# Reshaping a nanobody against a ribbon-helix-helix protein

The nanobody covered a mostly helical surface on its target, a ribbon-helix-helix domain-containing protein from Alphaproteobacteria. Two phenylalanines lay on this surface among smaller nonpolar residues and a few charged and polar ones.

Target sequence: MPGPVKRSVMIAGHSTSISLEPPFWDALVAAARAEDIPLNALVAQIDADRVLDPDPPNLASAIRVWLFERACRSQ

Starting nanobody: QLQLVESGGGLVQAGGSMRLSCAASGSSSNYVMGWHRQAPGKQRELVAAISGGGTDYDDSVKGRFTISRDNTKNTVYLQMNSLKVEDTAVYYCARLDFPPGFKLYWGQGTQVTVSS

Folding the sequences together gives this model.
């Protein structure tokens, strides 16, 4: 499996760089489609929840955990 | 099919420590692994998660619990320190493998009971 691939996403008017392994990225895109929202809106939501923590994880880690929790709830 | 086997649970006094283990019976791959817990009458909640990109913790356990991984043993650990009565729950390990598919695996659960 290839390692993380850096991709840019626009959040609140700013370009944000996210390094994710392709399977995580594909799962994130699929989740946005399932929620019927743009990918950048989903990432912005995850980022907004992330920064509420006084010691937040990096955005890529927050996305991986979000996908994990989503999978756990839908099973 | 991959199987997850939890161990390390039991009875402990408040303020004490305990380490949970979750061993996988298959090949290692890219995954997210974590621990969930379910207290009586409550919904299952995430406690801690680990991936290739880092770790994440529920606010209620930050500073007290540490998740770690030993890839040579296909095992993930949850070190629980400064245990409180409210940490009492069944702890489940869960693992999400991405290649070749999007597959979720659960362990059997292990009881952790913290007495005052």
């Amino acid at each position: 499996m290839p390692g993380p691939v850096k991709r840019s996403v626009m959040i609140a008017g700013h370009s944000t760089s996210i390094s994710l392994e392709p399977p995580f990225w594909d799962a994130l895109v699929a989740a946005a489609r399932a929620e019927d929202i743009p990918l950048n809106a989903l990432v912005a939501q995850i980022d907004a929840d992330r920064v509420l923590d006084p010691d937040p994880p990096n955005l890529a880690s927050a996305i991986r955990v979000w996908l994990f929790e989503r999978a756990c709830r839908s099973q | 099919q991959l199987q997850l086997v939890e161990s390390g649970g039991g009875l402990v006094q408040a303020g004490g420590s305990m380490r949970l283990s979750c061993a996988a019976s298959g090949s290692s791959s890219n995954y997210v692994m974590g621990w969930h817990r379910q207290a009586p009458g409550k919904q299952r909640e995430l406690v801690a998660a680990i991936s290739g990109g880092g770790t994440d913790y529920d606010d209620s356990v930050k500073g007290r619990f540490t998740i770690s991984r030993d890839n040579t043993k296909n095992t993930v650990y949850l070190q629980m320190n400064s245990l409180k009565v409210e940490d009492t729950a069944v702890y489940y390990c869960a693992r999400l493998d991405f290649p070749p598919g999007f597959k979720l695996y659960w362990g059997q659960g292990t009881q952790v009971t913290v007495s005052s």

All structures and effects on binding were computed from a model's assessment of the interface, not measured. Residues are numbered sequentially along each chain, not by an antibody scheme. Each design made one swap in the parent, the best design up to that point.

## S51→D

Predicted affinity rose with S51→D in CDR2. The serine had only grazed target R64, whereas aspartate formed a salt bridge with it and a hydrogen bond to target S61. Pairing a carboxylate with these two partners probably explained the gain, and this design became the parent.

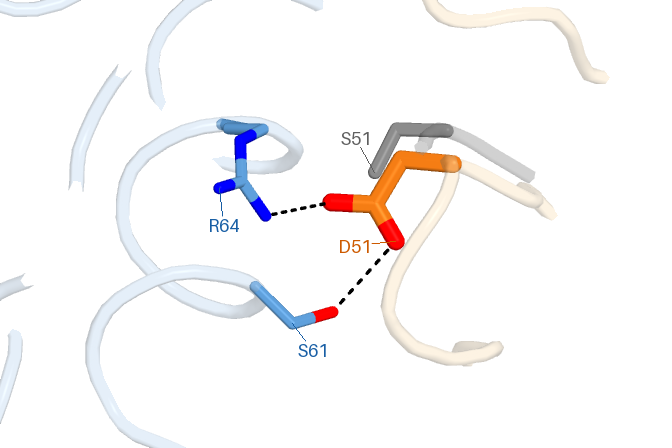
S51→D beside target S61 and R64, with the old side chain gray, the new one orange and target residues blue. These views use one predicted model apiece and draw its polar contacts as dashes; the description keeps to bonds found in a majority of the models.

## L96→V

The CDR3 swap L96→V left predicted affinity about the same. Both side chains rested against target F68, suggesting that a shorter nonpolar group sufficed. The parent kept its leucine.

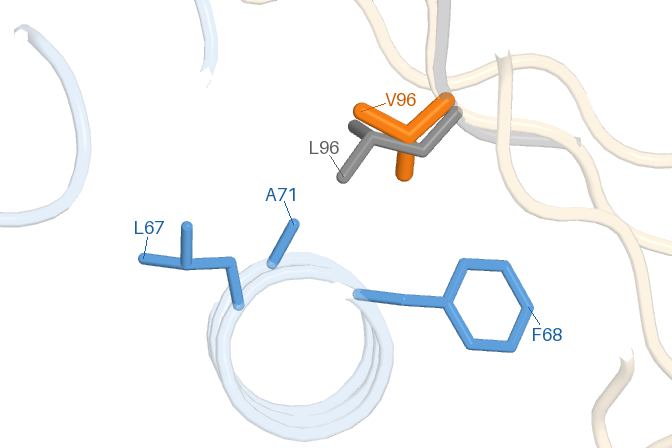
L96→V with target L67, F68 and A71.

## V32→Q

With V32→Q in CDR1, the design scored far below the parent. Valine had nestled against target F24, R64 and F68. No reliable binding pose emerged for the variant, so a poor fit of the longer, polar glutamine could only be inferred.

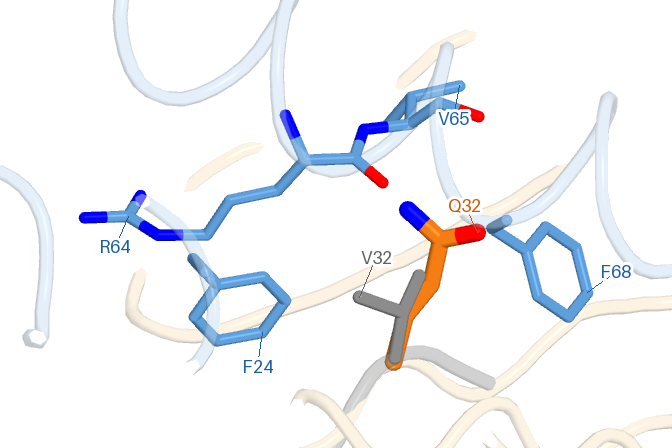
V32→Q laid onto the parent's pose, near target F24, R64, V65 and F68.

## F98→Y

Swapping F98→Y in CDR3 made little difference to predicted affinity. Tyrosine preserved the contacts with target P23 and F24 and touched E21 in place of M1. The added hydroxyl seemed tolerated but brought no advantage, so phenylalanine stayed.

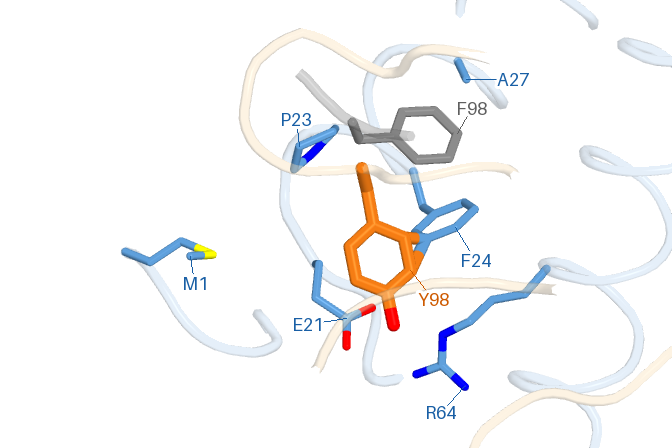
F98→Y among target M1, E21, P23 and F24.

## D56→F

D56→F in CDR2 gave a better predicted binder. Aspartate had lain against target V65, close to the like charges of target D53 and E69. Phenylalanine kept the V65 contact, probably suiting that nonpolar neighbor better while removing the repulsion. The swap was carried forward alongside D51.

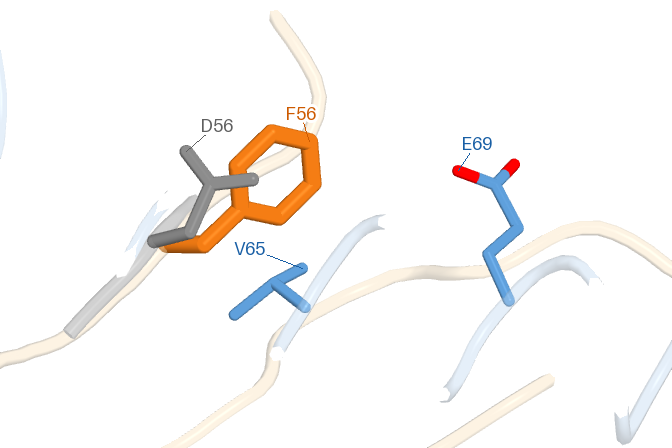
D56→F near target V65 and E69.

## F102→Y

The design with F102→Y in CDR3 scored level with the parent. Either ring covered target P23, F24 and A27. Elsewhere, binder R44 gained a hydrogen bond to the backbone of target Q75, without evident benefit. The parent was unchanged.

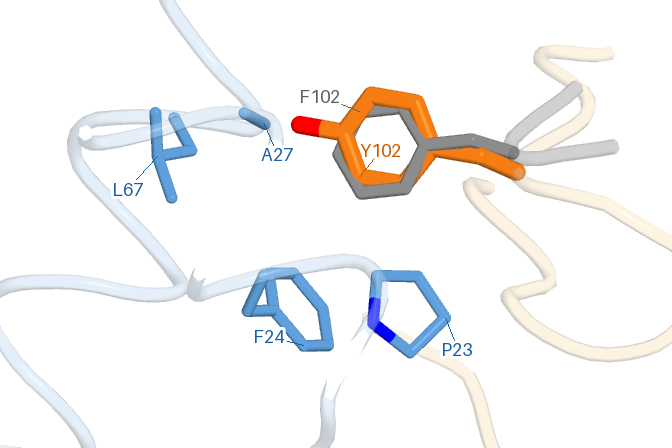
F102→Y with target P23, F24, A27 and L67.

## G54→E

Predicted affinity increased greatly with G54→E in CDR2. Glycine had scarcely reached target S61, but glutamate lay against target P57 and S61 and hydrogen-bonded to N58. Binder R44 also bonded to the backbone of target Q75, while binder V32, A49 and F98 lost some packing. The new reach into a target loop probably outweighed those losses, and this design became the parent.

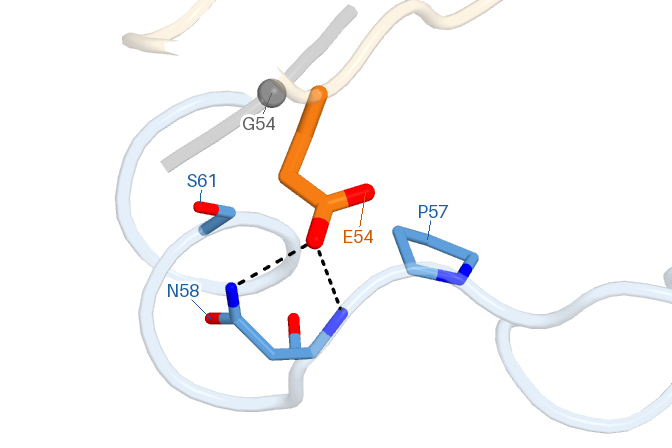
G54→E beside target P57, N58 and S61.

## F102→W

F102→W produced neither a better nor a poorer predicted binder. The larger ring met target P23, F24 and A27 just as phenylalanine had, suggesting room for extra bulk but no reward for it. The swap was not kept.

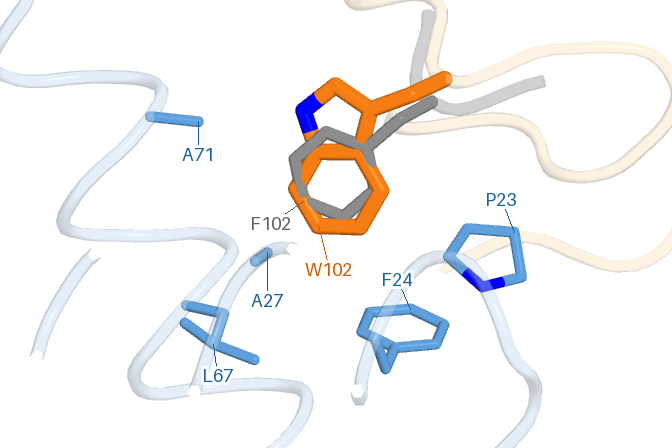
F102→W among target P23, F24, A27, L67 and A71.

## G34→E

After G34→E in CDR1, predicted affinity fell sharply. Glycine had sat just within reach of target F68, and the variant could not be placed on the target with confidence. A charged side chain may have found neither room nor water beside that ring.

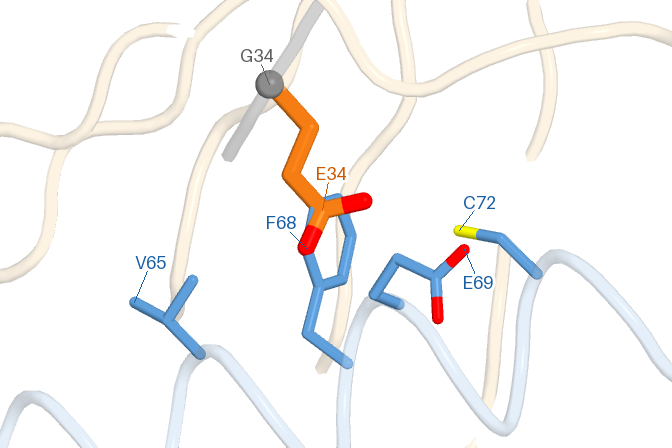
G34→E laid onto the parent's pose, near target V65, F68, E69 and C72.

## L104→N

The CDR3 swap L104→N made a much poorer predicted binder. Leucine had spanned target F68, A71, C72 and Q75, whereas asparagine lost F68 and only brushed the others. The bond from binder R44 to target Q75 also disappeared. A polar amide apparently could not replace leucine on this largely nonpolar patch.

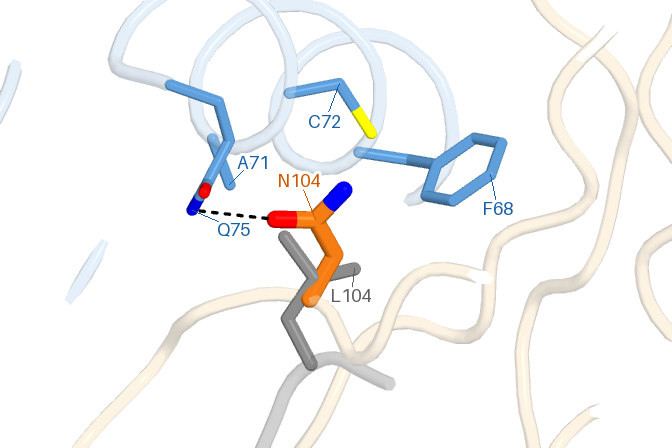
L104→N with target F68, A71, C72 and Q75.

## V32→K

Predicted affinity decreased steeply with V32→K. In this parent, valine contacted target V65 and F68. Lysine, like glutamine, yielded no trustworthy pose, perhaps because a long, charged side chain suited this compact nonpolar site poorly.

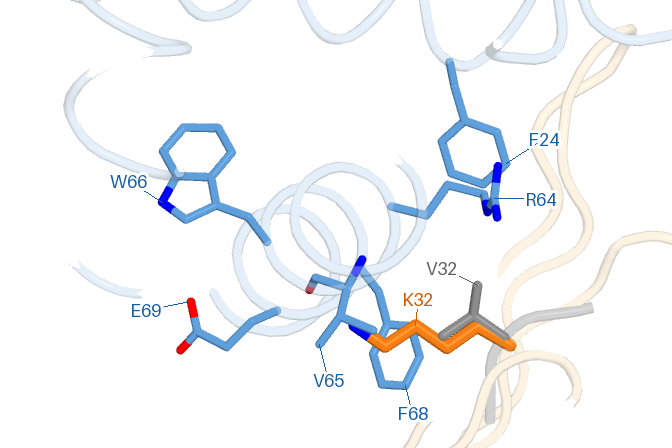
V32→K laid onto the parent's pose, near target F24, R64, V65 and F68.

## G34→L

G34→L scored far below the parent. Glycine had lightly touched target F68, but the leucine variant gave no dependable pose for comparison. Since leucine is uncharged, the result pointed toward bulk as a problem here.

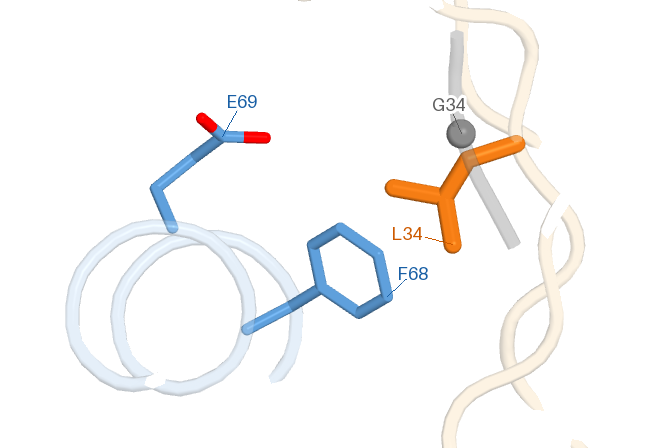
G34→L beside target F68 and E69.

## G34→V

With G34→V, predicted affinity fell a long way. Valine made fuller contact with target F68 than glycine had, but binder H36 lost its own contact with that ring and hydrogen-bonded to target E69. Binder R44 also lost its bond to target Q75. Even a modest side chain seemed to disturb the surrounding fit.

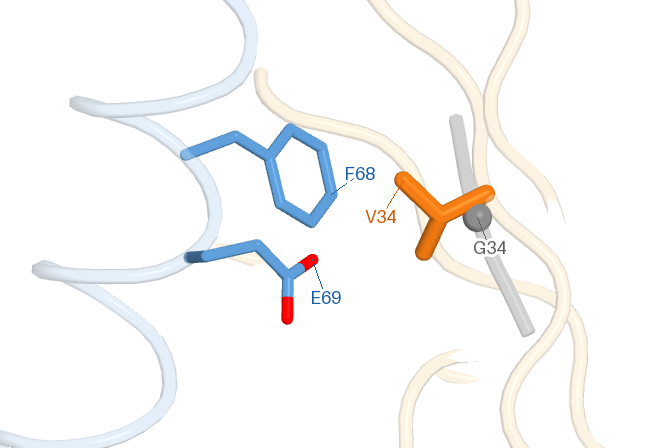
G34→V beside target F68 and E69.

## A94→R

A94→R in CDR3 yielded a far poorer predicted binder. Arginine kept alanine's contact with target F68 and extended to C72, but binder W106 lost hold of that cysteine and binder R44 lost its bond to target Q75. The long, charged side chain probably crowded its neighbors.

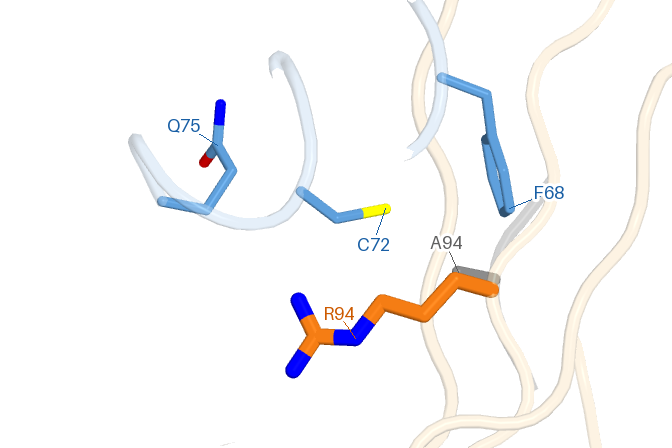
A94→R with target F68, C72 and Q75.

## V32→M

The swap V32→M brought a large decrease in predicted affinity. Methionine retained target V65 and F68 and added F24 and R64. However, binder A49 shifted from target V65 to F68, and binder D51 no longer fitted against target S61. Together with glutamine and lysine, this suggested that long side chains fitted badly here whatever their polarity.

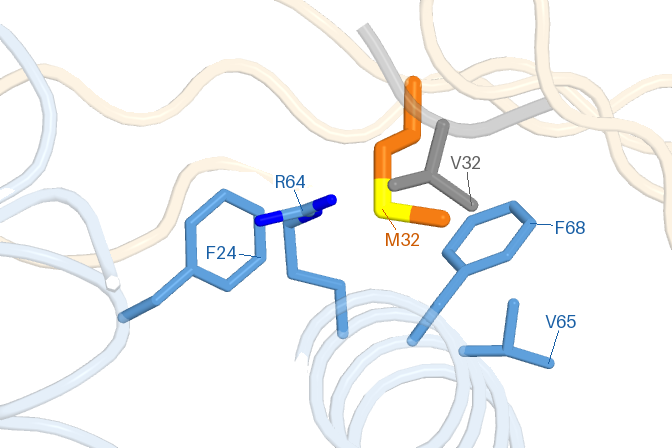
V32→M among target F24, R64, V65 and F68.

## F56→R

Predicted affinity fell with F56→R. In this parent the ring covered target P57, S61, A62 and V65, of which arginine retained only V65. Binder D51 also lost its packing against target S61. Broad nonpolar coverage, beyond the mere absence of a negative charge, therefore seemed to matter.

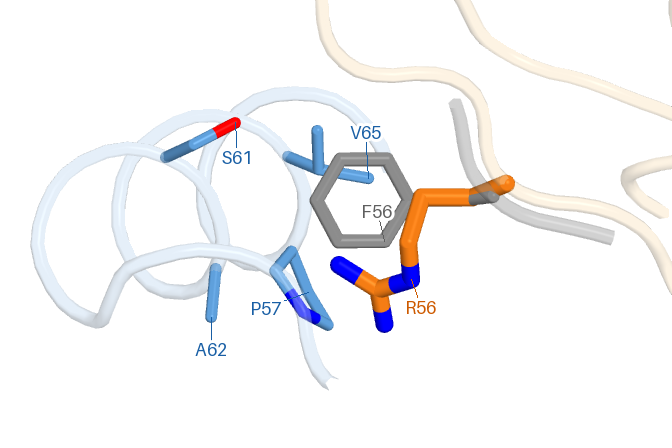
F56→R with target P57, S61, A62 and V65.

## E54→R

The E54→R design scored far below the parent. Arginine touched target N58 but gave up glutamate's hydrogen bond to it, along with the contacts to target P57 and S61. It also brought a positive charge near target R64, so repulsion probably compounded the losses.

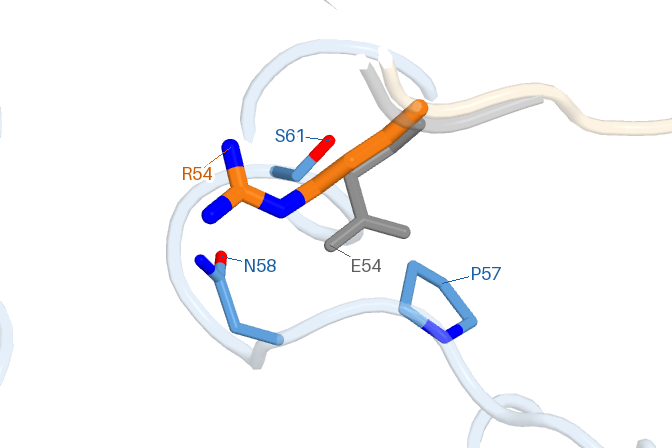
E54→R beside target P57, N58 and S61.

## D51→A

D51→A made predicted affinity decrease markedly. Alanine could hydrogen-bond to target S61 through the backbone, but aspartate's packing there and its salt bridge with target R64 were gone. As with the original serine, the missing carboxylate was the likely weakness.

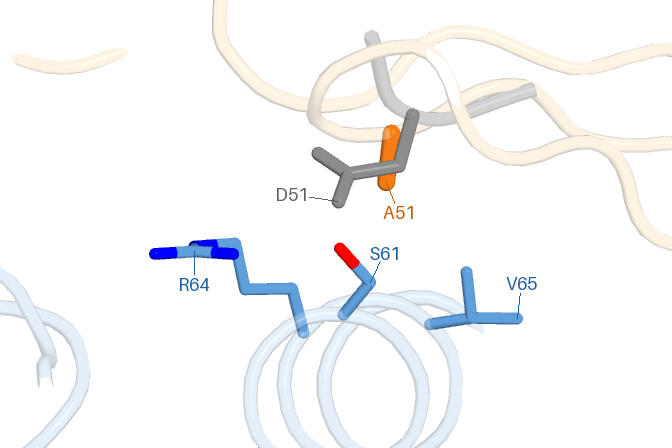
D51→A near target S61, R64 and V65.

## A94→I

A94→I gave a poorer predicted binder. Isoleucine added target C72 to alanine's contact with F68, while binder H36 lost touch with that ring and binder A49 gained it. The penalty was milder than with arginine, but both swaps suggested that extra bulk displaced neighboring contacts.

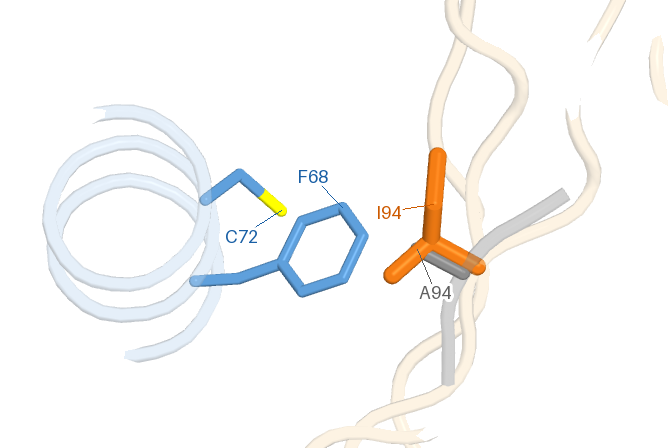
A94→I with target F68 and C72.

## S51→D, G54→E and D56→F together

The best design carried three CDR2 swaps: S51→D, G54→E and D56→F. It was a far better predicted binder than the starting nanobody, although confidence in its modelled interface was only moderate.

Final nanobody: QLQLVESGGGLVQAGGSMRLSCAASGSSSNYVMGWHRQAPGKQRELVAAIDGGETFYDDSVKGRFTISRDNTKNTVYLQMNSLKVEDTAVYYCARLDFPPGFKLYWGQGTQVTVSS

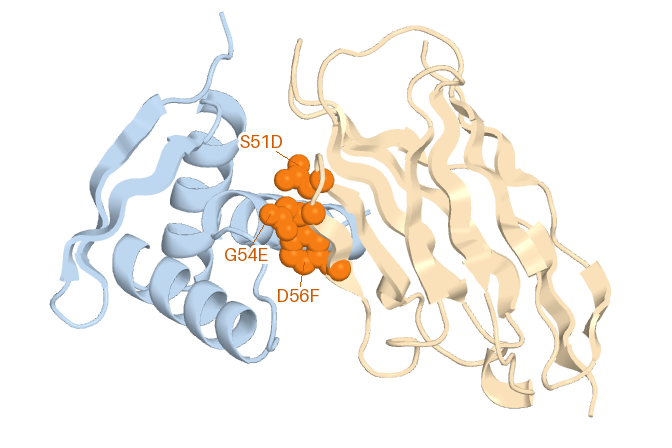
The final complex, with the target pale blue, the binder pale orange and the side chains from S51→D, G54→E and D56→F as orange spheres.

## What the target wants from a binder

In CDR2, the predictions favored acidic side chains with specific partners: binder D51 for target S61 and R64, and binder E54 for the target loop at P57 and N58. Binder position 56, near acidic target residues, did best with phenylalanine covering target A62 and V65. Arginine was disfavored at both 54 and 56.

Around target F68, they favored compact, nonpolar residues on the binder: valine at 32, glycine at 34 and alanine at 94, with leucine at 104 extending toward target A71 and C72. Binder position 96 accepted leucine or valine, while 98 and 102, beside target F24, tolerated each aromatic residue tried.

The swaps to avoid were a polar amide at binder position 104 and added bulk at 32, 34 or 94, where larger side chains lowered predicted affinity even when they touched more of the target.